# Mutating an antibody Fv against a helix-turn-helix protein

The target is a helix-turn-helix family protein from Xanthomonadaceae: MLRLIDSEAQALRVSIAAGHFKLDYIAACIGKSRAYVSRMQTGERPIPRKLVAPLCAATGTYLLRQYIELQAALDRRDVCQVSYVAGLLRAS

The starting Fv, its heavy chain (HC) and light chain (LC) each numbered sequentially: VH: EVQLQQSGTVLARPGASVKMSCEASGYTFTNSYMHWLKKRPGQGLEWIGTINPKNGAASYNQRFKGKAKLTAVTSTSTAYMELSSLTNEDSAVYYCTRPFSPYWDESYEEYWGQGTTLTVSS VL: DIQMTQTTSSLSASLGDRVTISCRASQDVGDDLTWYQQKPDGTVKLLIYYASKLASGVPSRFSGSGSGTDYSLTISNLEQEDVANYFCQQDYADTYTFGGGTKLEIK

Backbone model:
């Protein structure tokens, strides 16, 4: 599943489709307009991170959260590797 | 270090078109949305639109539909905004920004380009 | 669109003072309220997000408060480096809108 998801927008779209939810319902759950939800799932607007938990609750799946956390861990690993090496060199 | 380097000052005539650039460095270009903003003297900032560099999807403020066109070229990590049918009202400073993301440490900071000044005069 | 109003366009204060900058929204924006600082050289920093949360690296003398339609940015123990334009922004709606700004000067 996660290897086939290539964006946060796709993760949300799959979550909504899998449960056969209407966008109006998801929008009501998170306190946003239908248009807001539609643009998040098409990738036209970012998904605010404070909405990730409510969206997962509304769709009954952690797919969106899992995708975002995987991407963040991959990015952090690239950034953290330089700091780790620098720390080891200083500890001599 | 994250940097958003914008193209230089533009002088243009009414009716012309201009295309300005925002070159990103210091982060993975396709991992973050980019906003474009307009600032006129004596007025607050206006949001023009947002582009997703990963797939080229863009959303626009209704006031700028037909005026602005947002694109991105991933091979050069550069976003572009084209403004068409220029008028005096388009004279402003334009910013590109990488928006703040409060969920993860590496995404907490927001970065702004230095701005591109556009002057439209007859 | 949601109108964001900062009624005070400029403010003058002394070093060490406590100042409060106000921002009013034309409708409820919840905690989708952000405060920015623009220095005289044009550089912009995000100070406060979600109405009251301090951004990383921002001194604790900055604080945000408010809800619904009324929001405030408070700067305690004012320092020379705080000379800047301060503006609010909402991202509750699909169209982002900004306050007109409040320029802070030191006497």

Nothing here is measured in a lab; every structure and every effect on binding is a computed prediction.

Mutant 1. The prediction is that HC Y33F/P99S/D105G/S107W strengthens binding, and this becomes the working design. Without the tyrosine hydroxyl, HC Phe33 gives up hydrogen bonds to the backbone of target Gly43 and Arg45, but still rests against both and Pro46. The other three positions, in CDR-H3, have no stable contact before or after. Elsewhere, HC Asn55 and Ser101 gain hydrogen bonds to target Thr42 and Arg49, respectively, so the benefit may be indirect.

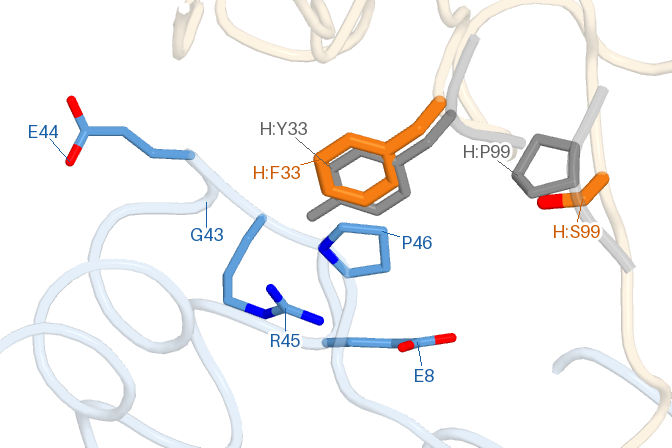
HC Y33F/P99S near target Gly43, Arg45 and Pro46, with old side chains gray, new ones orange and target residues blue. Each close-up shows one of several predicted models, with close polar atoms joined by dashes; the description keeps to bonds found in a majority of the models.

Mutant 2. Predicted binding, given HC N31K/W104G, rises, and both mutations are kept. HC Asn31 only grazes target Asp75, whereas the longer, positive lysine forms a salt bridge with it. Glycine at HC 104 gives up the tryptophan's contacts with target Arg65 and Glu69. The new charge pair, the reduced bulk or both could be responsible.

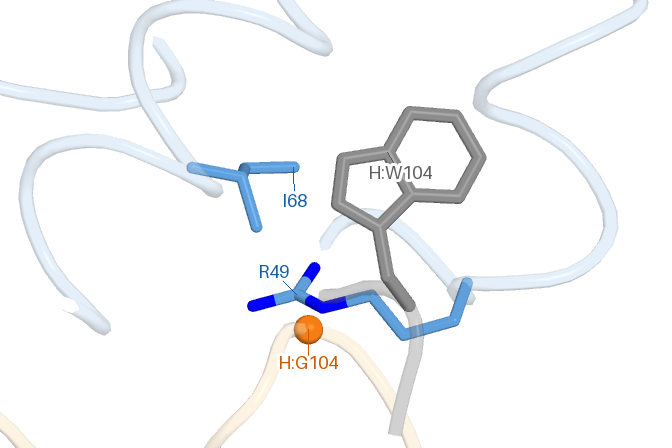
HC W104G near target Arg49 and Ile68, with the old binder laid onto the new pose.

Mutant 3. What HC E106I with LC D32Y does to modelled binding is weaken it sharply, so the working design stands. The mutant cannot be placed reliably on the target. Tyrosine cannot reproduce the salt bridges from LC Asp32 to target Lys32 and Lys50, a plausible cost, though replacing HC Glu106, which has no stable contact, may also matter.

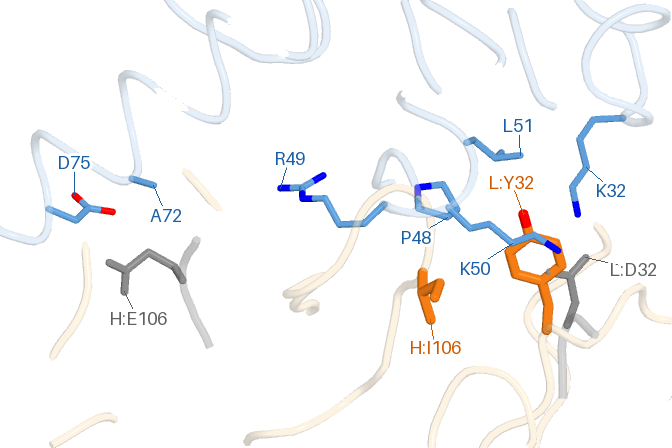
LC D32Y and HC E106I laid onto the earlier pose, near target Lys32, Arg49 and Lys50.

Mutant 4. The expectation is that HC E106D/E110D strengthens binding greatly, and both are carried forward. Each keeps its charge while losing one methylene. HC Asp106 only brushes target Arg49, and HC Asp110 has no lasting contact. However, the HC Gly104 backbone now hydrogen-bonds to that arginine and HC Tyr103 meets target Val79, suggesting that CDR-H3 settles differently.

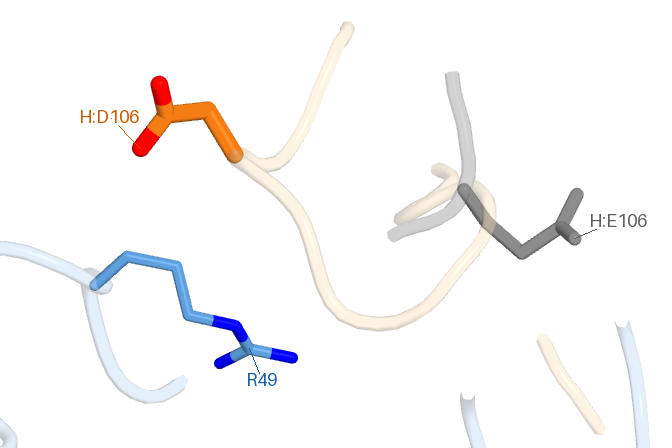
HC E106D beside target Arg49, with the old binder laid onto the new pose.

Mutant 5. Computed binding, given HC F33L/Y103F/G105F/D106I, drops steeply, and the mutant, which has no dependable pose, is discarded. In the working design, HC Phe33 lies against target Arg45 and Pro46, HC Tyr103 lies against target Asp75, Arg76 and Val79, and the HC Gly105 backbone bonds to target Arg49. Any of these could be disturbed, so blame cannot be assigned.

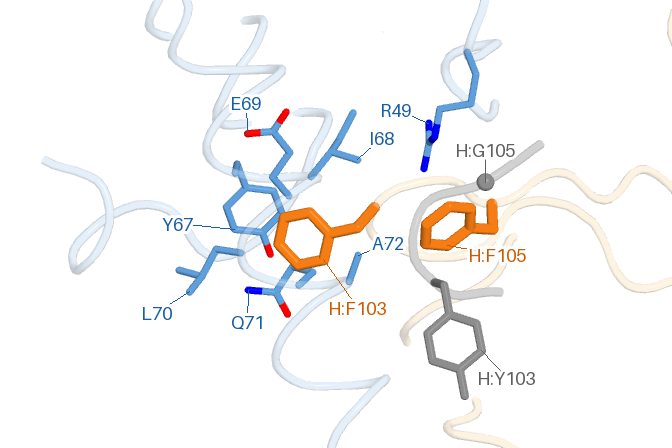
HC Y103F/G105F laid onto the earlier pose, near target Arg49, Ile68, Glu69 and Ala72.

Mutant 6. What LC Y92D/Y96R does to predicted binding is strengthen it, and both join the working design. LC Asp92 retains the backbone hydrogen bond to target Lys32 and adds a salt bridge to it. LC Arg96 loses the tyrosine's hydrogen bond to target Arg45 and finds no stable partner there. The added charge pair is the likelier source of the gain.

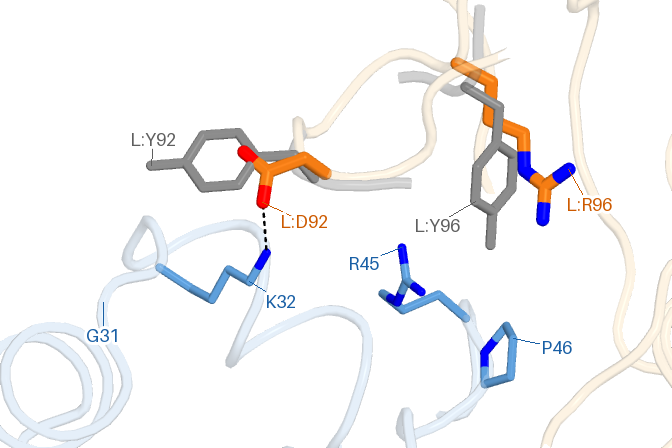
LC Y92D/Y96R with target Lys32, Arg45 and Pro46.

Mutant 7. The prediction is that HC S101Y with LC D31E weakens binding greatly, so neither is kept. HC Tyr101 spreads over target Pro46, Pro48 and Arg49, but HC Gly104 and Gly105 lose their backbone bonds to that arginine. LC Glu31 also loses the aspartate's salt bridge to target Lys50. The extra packing apparently fails to repay these polar losses.

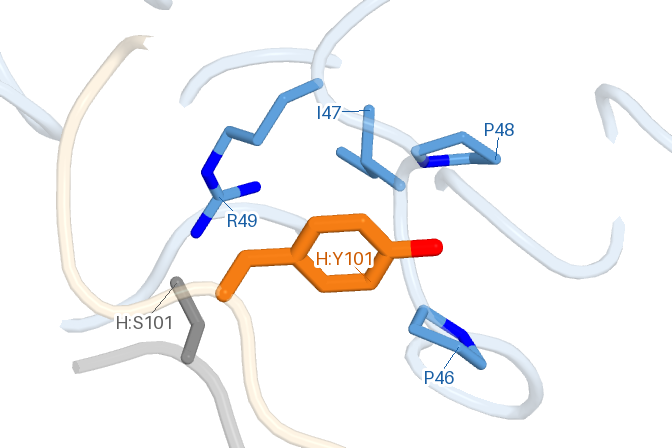
HC S101Y with target Pro46, Ile47, Pro48 and Arg49.

Mutant 8. Modelled binding, given HC Y108V with LC G30D, rises, and both are retained. Unlike the glycine, LC Asp30 engages target Lys50, through a salt bridge and a backbone hydrogen bond. Its neighbours rearrange: LC Asp92 gains a bridge to that lysine, LC Asp31 loses its own, and LC Asp32 releases target Lys32. HC 108 has no stable contact either way, so the reorganized acidic cluster may explain the gain.

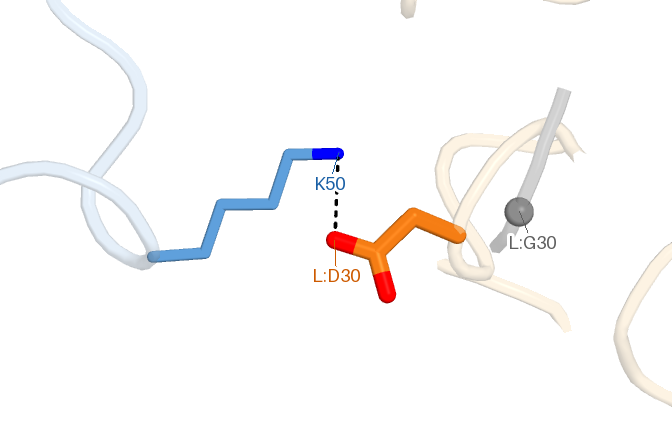
LC G30D beside target Lys50.

Mutant 9. What HC D106S with LC Y50L does to computed binding is leave it about as is, and the working design stands. HC Ser106 skims target Arg49 just as the aspartate does, while LC Leu50 loses the tyrosine's packing against target Lys50. Neither that charge nor that ring seems essential.

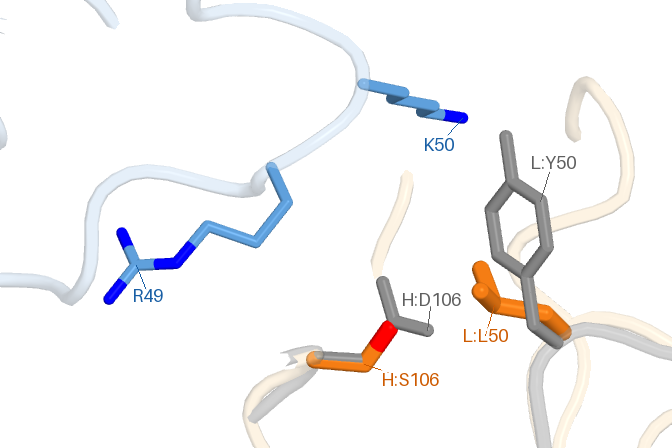
LC Y50L and HC D106S with target Arg49 and Lys50.

Mutant 10. The expectation is that HC S101D/G105E with LC D92L/D94Y weakens binding severely, and the set is dropped. No trustworthy pose emerges. Leucine cannot make the salt bridges of LC Asp92 to target Lys32 and Lys50, and tyrosine may disrupt the hydrogen bond from LC Asp94 to target Ser33. Both HC positions bond to target Arg49, and offering it acids does not rescue this combination.

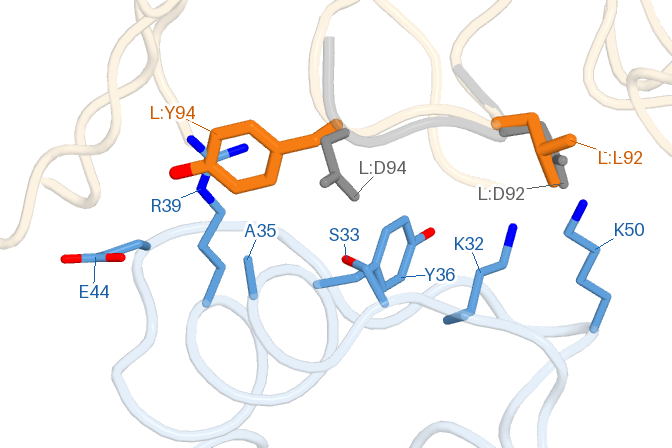
LC D92L/D94Y laid onto the earlier pose, near target Lys32, Ser33, Arg39 and Lys50.

Mutant 11. Predicted binding, given HC S59A with LC Y50E, stays roughly level, and neither is adopted. HC Ala59 trades the serine's hydrogen bond to the target Glu44 backbone for packing against that residue. LC Glu50 hardly reaches target Lys50, and LC Asp92 loses its bridge there. An extra acid near a lysine does not guarantee an extra salt bridge.

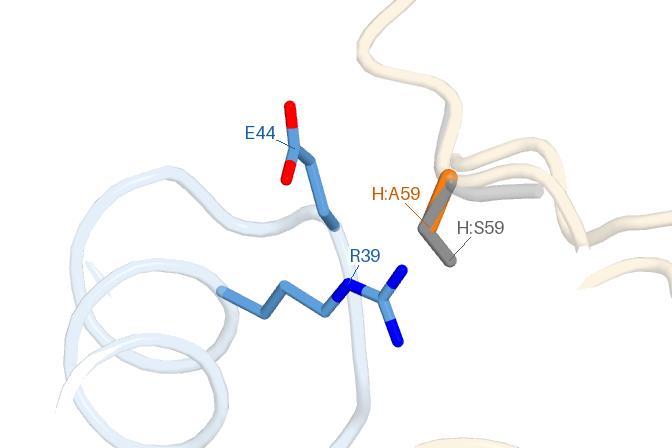
HC S59A with target Arg39 and Glu44.

Mutant 12. What HC F33E/Y103F does to modelled binding is weaken it greatly, so it is set aside. With no reliable pose, the explanation is tentative. Glutamate replaces the ring lying against target Arg45 and Pro46 with a charge that is costly to bury. HC 103 loses only a hydroxyl, but its effect is not isolated.

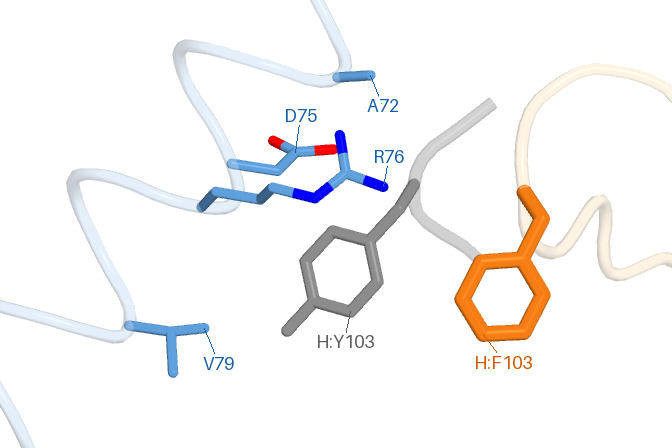
HC Y103F laid onto the earlier pose, near target Ala72, Asp75, Arg76 and Val79.

Mutant 13. The prediction is that HC N52Q/D106H leaves binding essentially unchanged, so the working design stays. HC Gln52 leans on target Gly43 instead of bonding to its backbone, and HC Asn55 loses its bond to target Thr42. New packing by HC Ala57 and Ser59 may compensate. HC His106, like the aspartate, scarcely meets target Arg49.

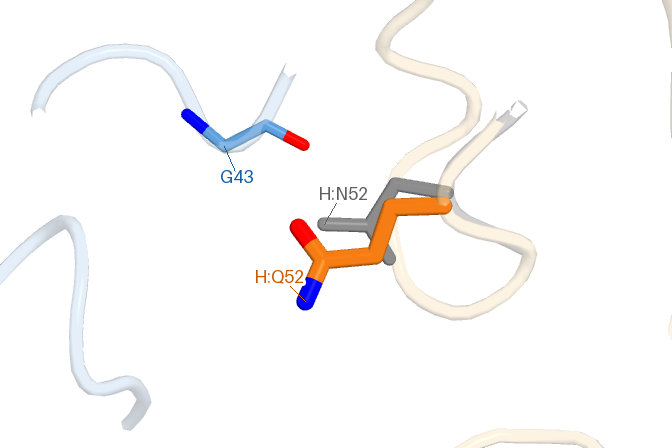
HC N52Q beside target Gly43.

Mutant 14. Computed binding, given HC F33W/G104W, drops sharply, and neither is kept. HC Trp33 covers target Gly43 through Pro46, more than phenylalanine does. HC Trp104 lies against target Ile68, Glu69 and Ala72 but lacks the glycine's bond to target Arg49, while HC Tyr103 leaves target Asp75 and Arg76. The larger rings may displace more useful interactions than they create.

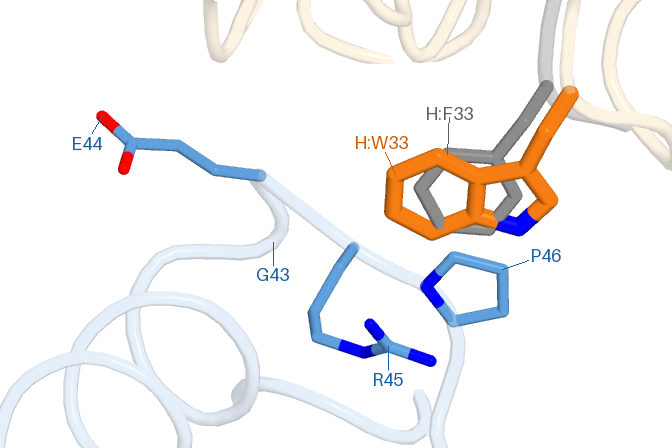
HC F33W with target Gly43, Glu44, Arg45 and Pro46.

Mutant 15. What HC A58N with LC D92E does to predicted binding is leave it much the same, and the pair is not adopted. HC 58 remains at the fringe of target Glu44. LC Glu92 preserves the bridges to target Lys32 and Lys50, although LC Asp32 loses its bridge to the latter. Charge appears to matter more than length at LC 92.

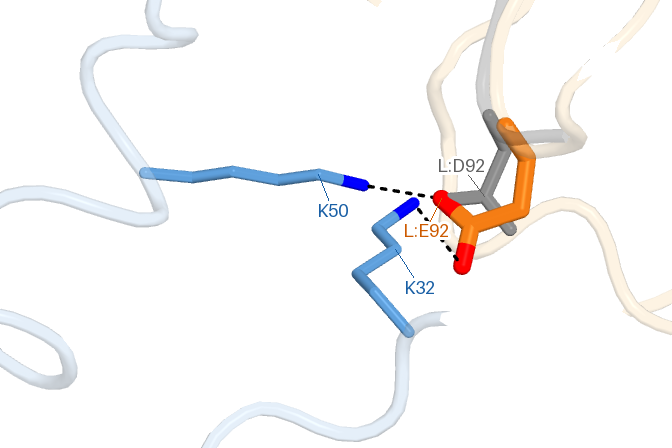
LC D92E with target Lys32 and Lys50.

Mutant 16. The expectation is that HC S99A/D106L weakens binding greatly, and the mutant, lacking a credible pose, is discarded. HC Ser99 and Asp106 only graze target Pro46 and Arg49, so contacts do not explain this. Every mutant with leucine or isoleucine at HC 106 fares badly, while serine and histidine are tolerated. The loop may need polarity there, though other mutations always accompany these.

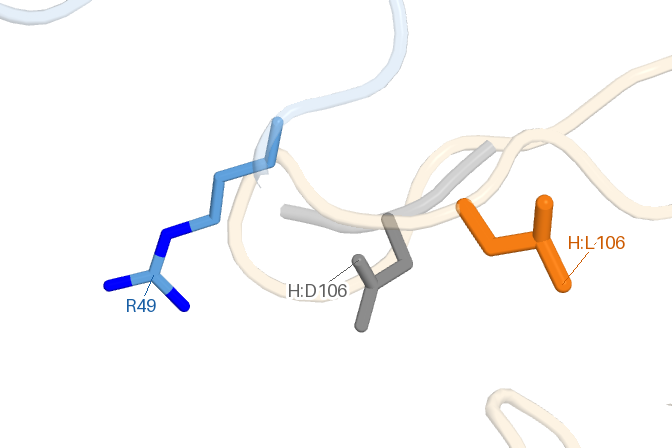
HC D106L laid onto the earlier pose, beside target Arg49.

Mutant 17. Modelled binding, given LC Y50E/D91F, drops steeply, so the working design is retained. LC Phe91 exchanges the aspartate's salt bridge with target Arg45 for glancing contacts with target Tyr36, Arg45 and Pro48. LC Glu50 loses the packing against target Lys50, but that mutation is tolerated in mutant 11, which points to the lost bridge as the main cost.

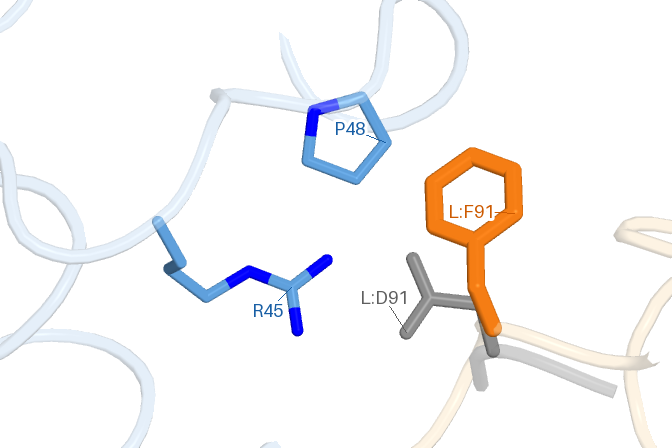
LC D91F with target Arg45 and Pro48.

The best design overall is mutant 8, predicted to bind far better than the start. It carries HC N31K/Y33F/P99S/W104G/D105G/E106D/S107W/Y108V/E110D and LC G30D/Y92D/Y96R.

Its sequence is: VH: EVQLQQSGTVLARPGASVKMSCEASGYTFTKSFMHWLKKRPGQGLEWIGTINPKNGAASYNQRFKGKAKLTAVTSTSTAYMELSSLTNEDSAVYYCTRSFSPYGGDWVEDYWGQGTTLTVSS VL: DIQMTQTTSSLSASLGDRVTISCRASQDVDDDLTWYQQKPDGTVKLLIYYASKLASGVPSRFSGSGSGTDYSLTISNLEQEDVANYFCQQDDADTRTFGGGTKLEIK

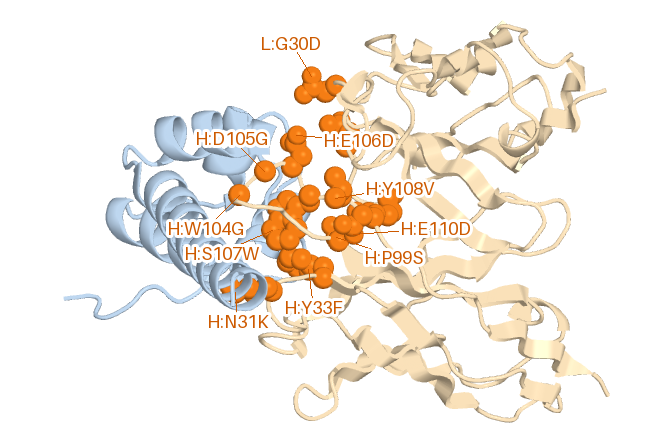
The whole final complex, with the target pale blue, the binder pale orange and side chains that differ from the start as orange spheres.

Against this target, the predictions favor an acidic light chain surface: LC Asp30, Asp32 and Asp92 around target Lys50, with LC 92 (aspartate or glutamate) also reaching target Lys32, LC Asp91 pairing with target Arg45, and LC Asp94 bonding to target Ser33. On the heavy chain, they favor HC Lys31 opposite target Asp75, HC Phe33 against target Arg45 and Pro46, and HC Tyr103 on the helix bearing target Val79. Around target Arg49, they favor small hydrogen-bonding residues, HC Ser101, Gly104 and Gly105, with HC Trp107 packed alongside in the final complex.

LC 50 and HC 52, 58 and 59 appear tolerant of the substitutions tried. The predictions disfavor replacing the light chain's interface acids with hydrophobic or aromatic residues, enlarging HC 101, 104 or 105, exchanging HC Phe33 for leucine, glutamate or tryptophan, and placing a branched hydrophobic residue at HC 106. Because every mutant combines mutations, each of these preferences remains an inference.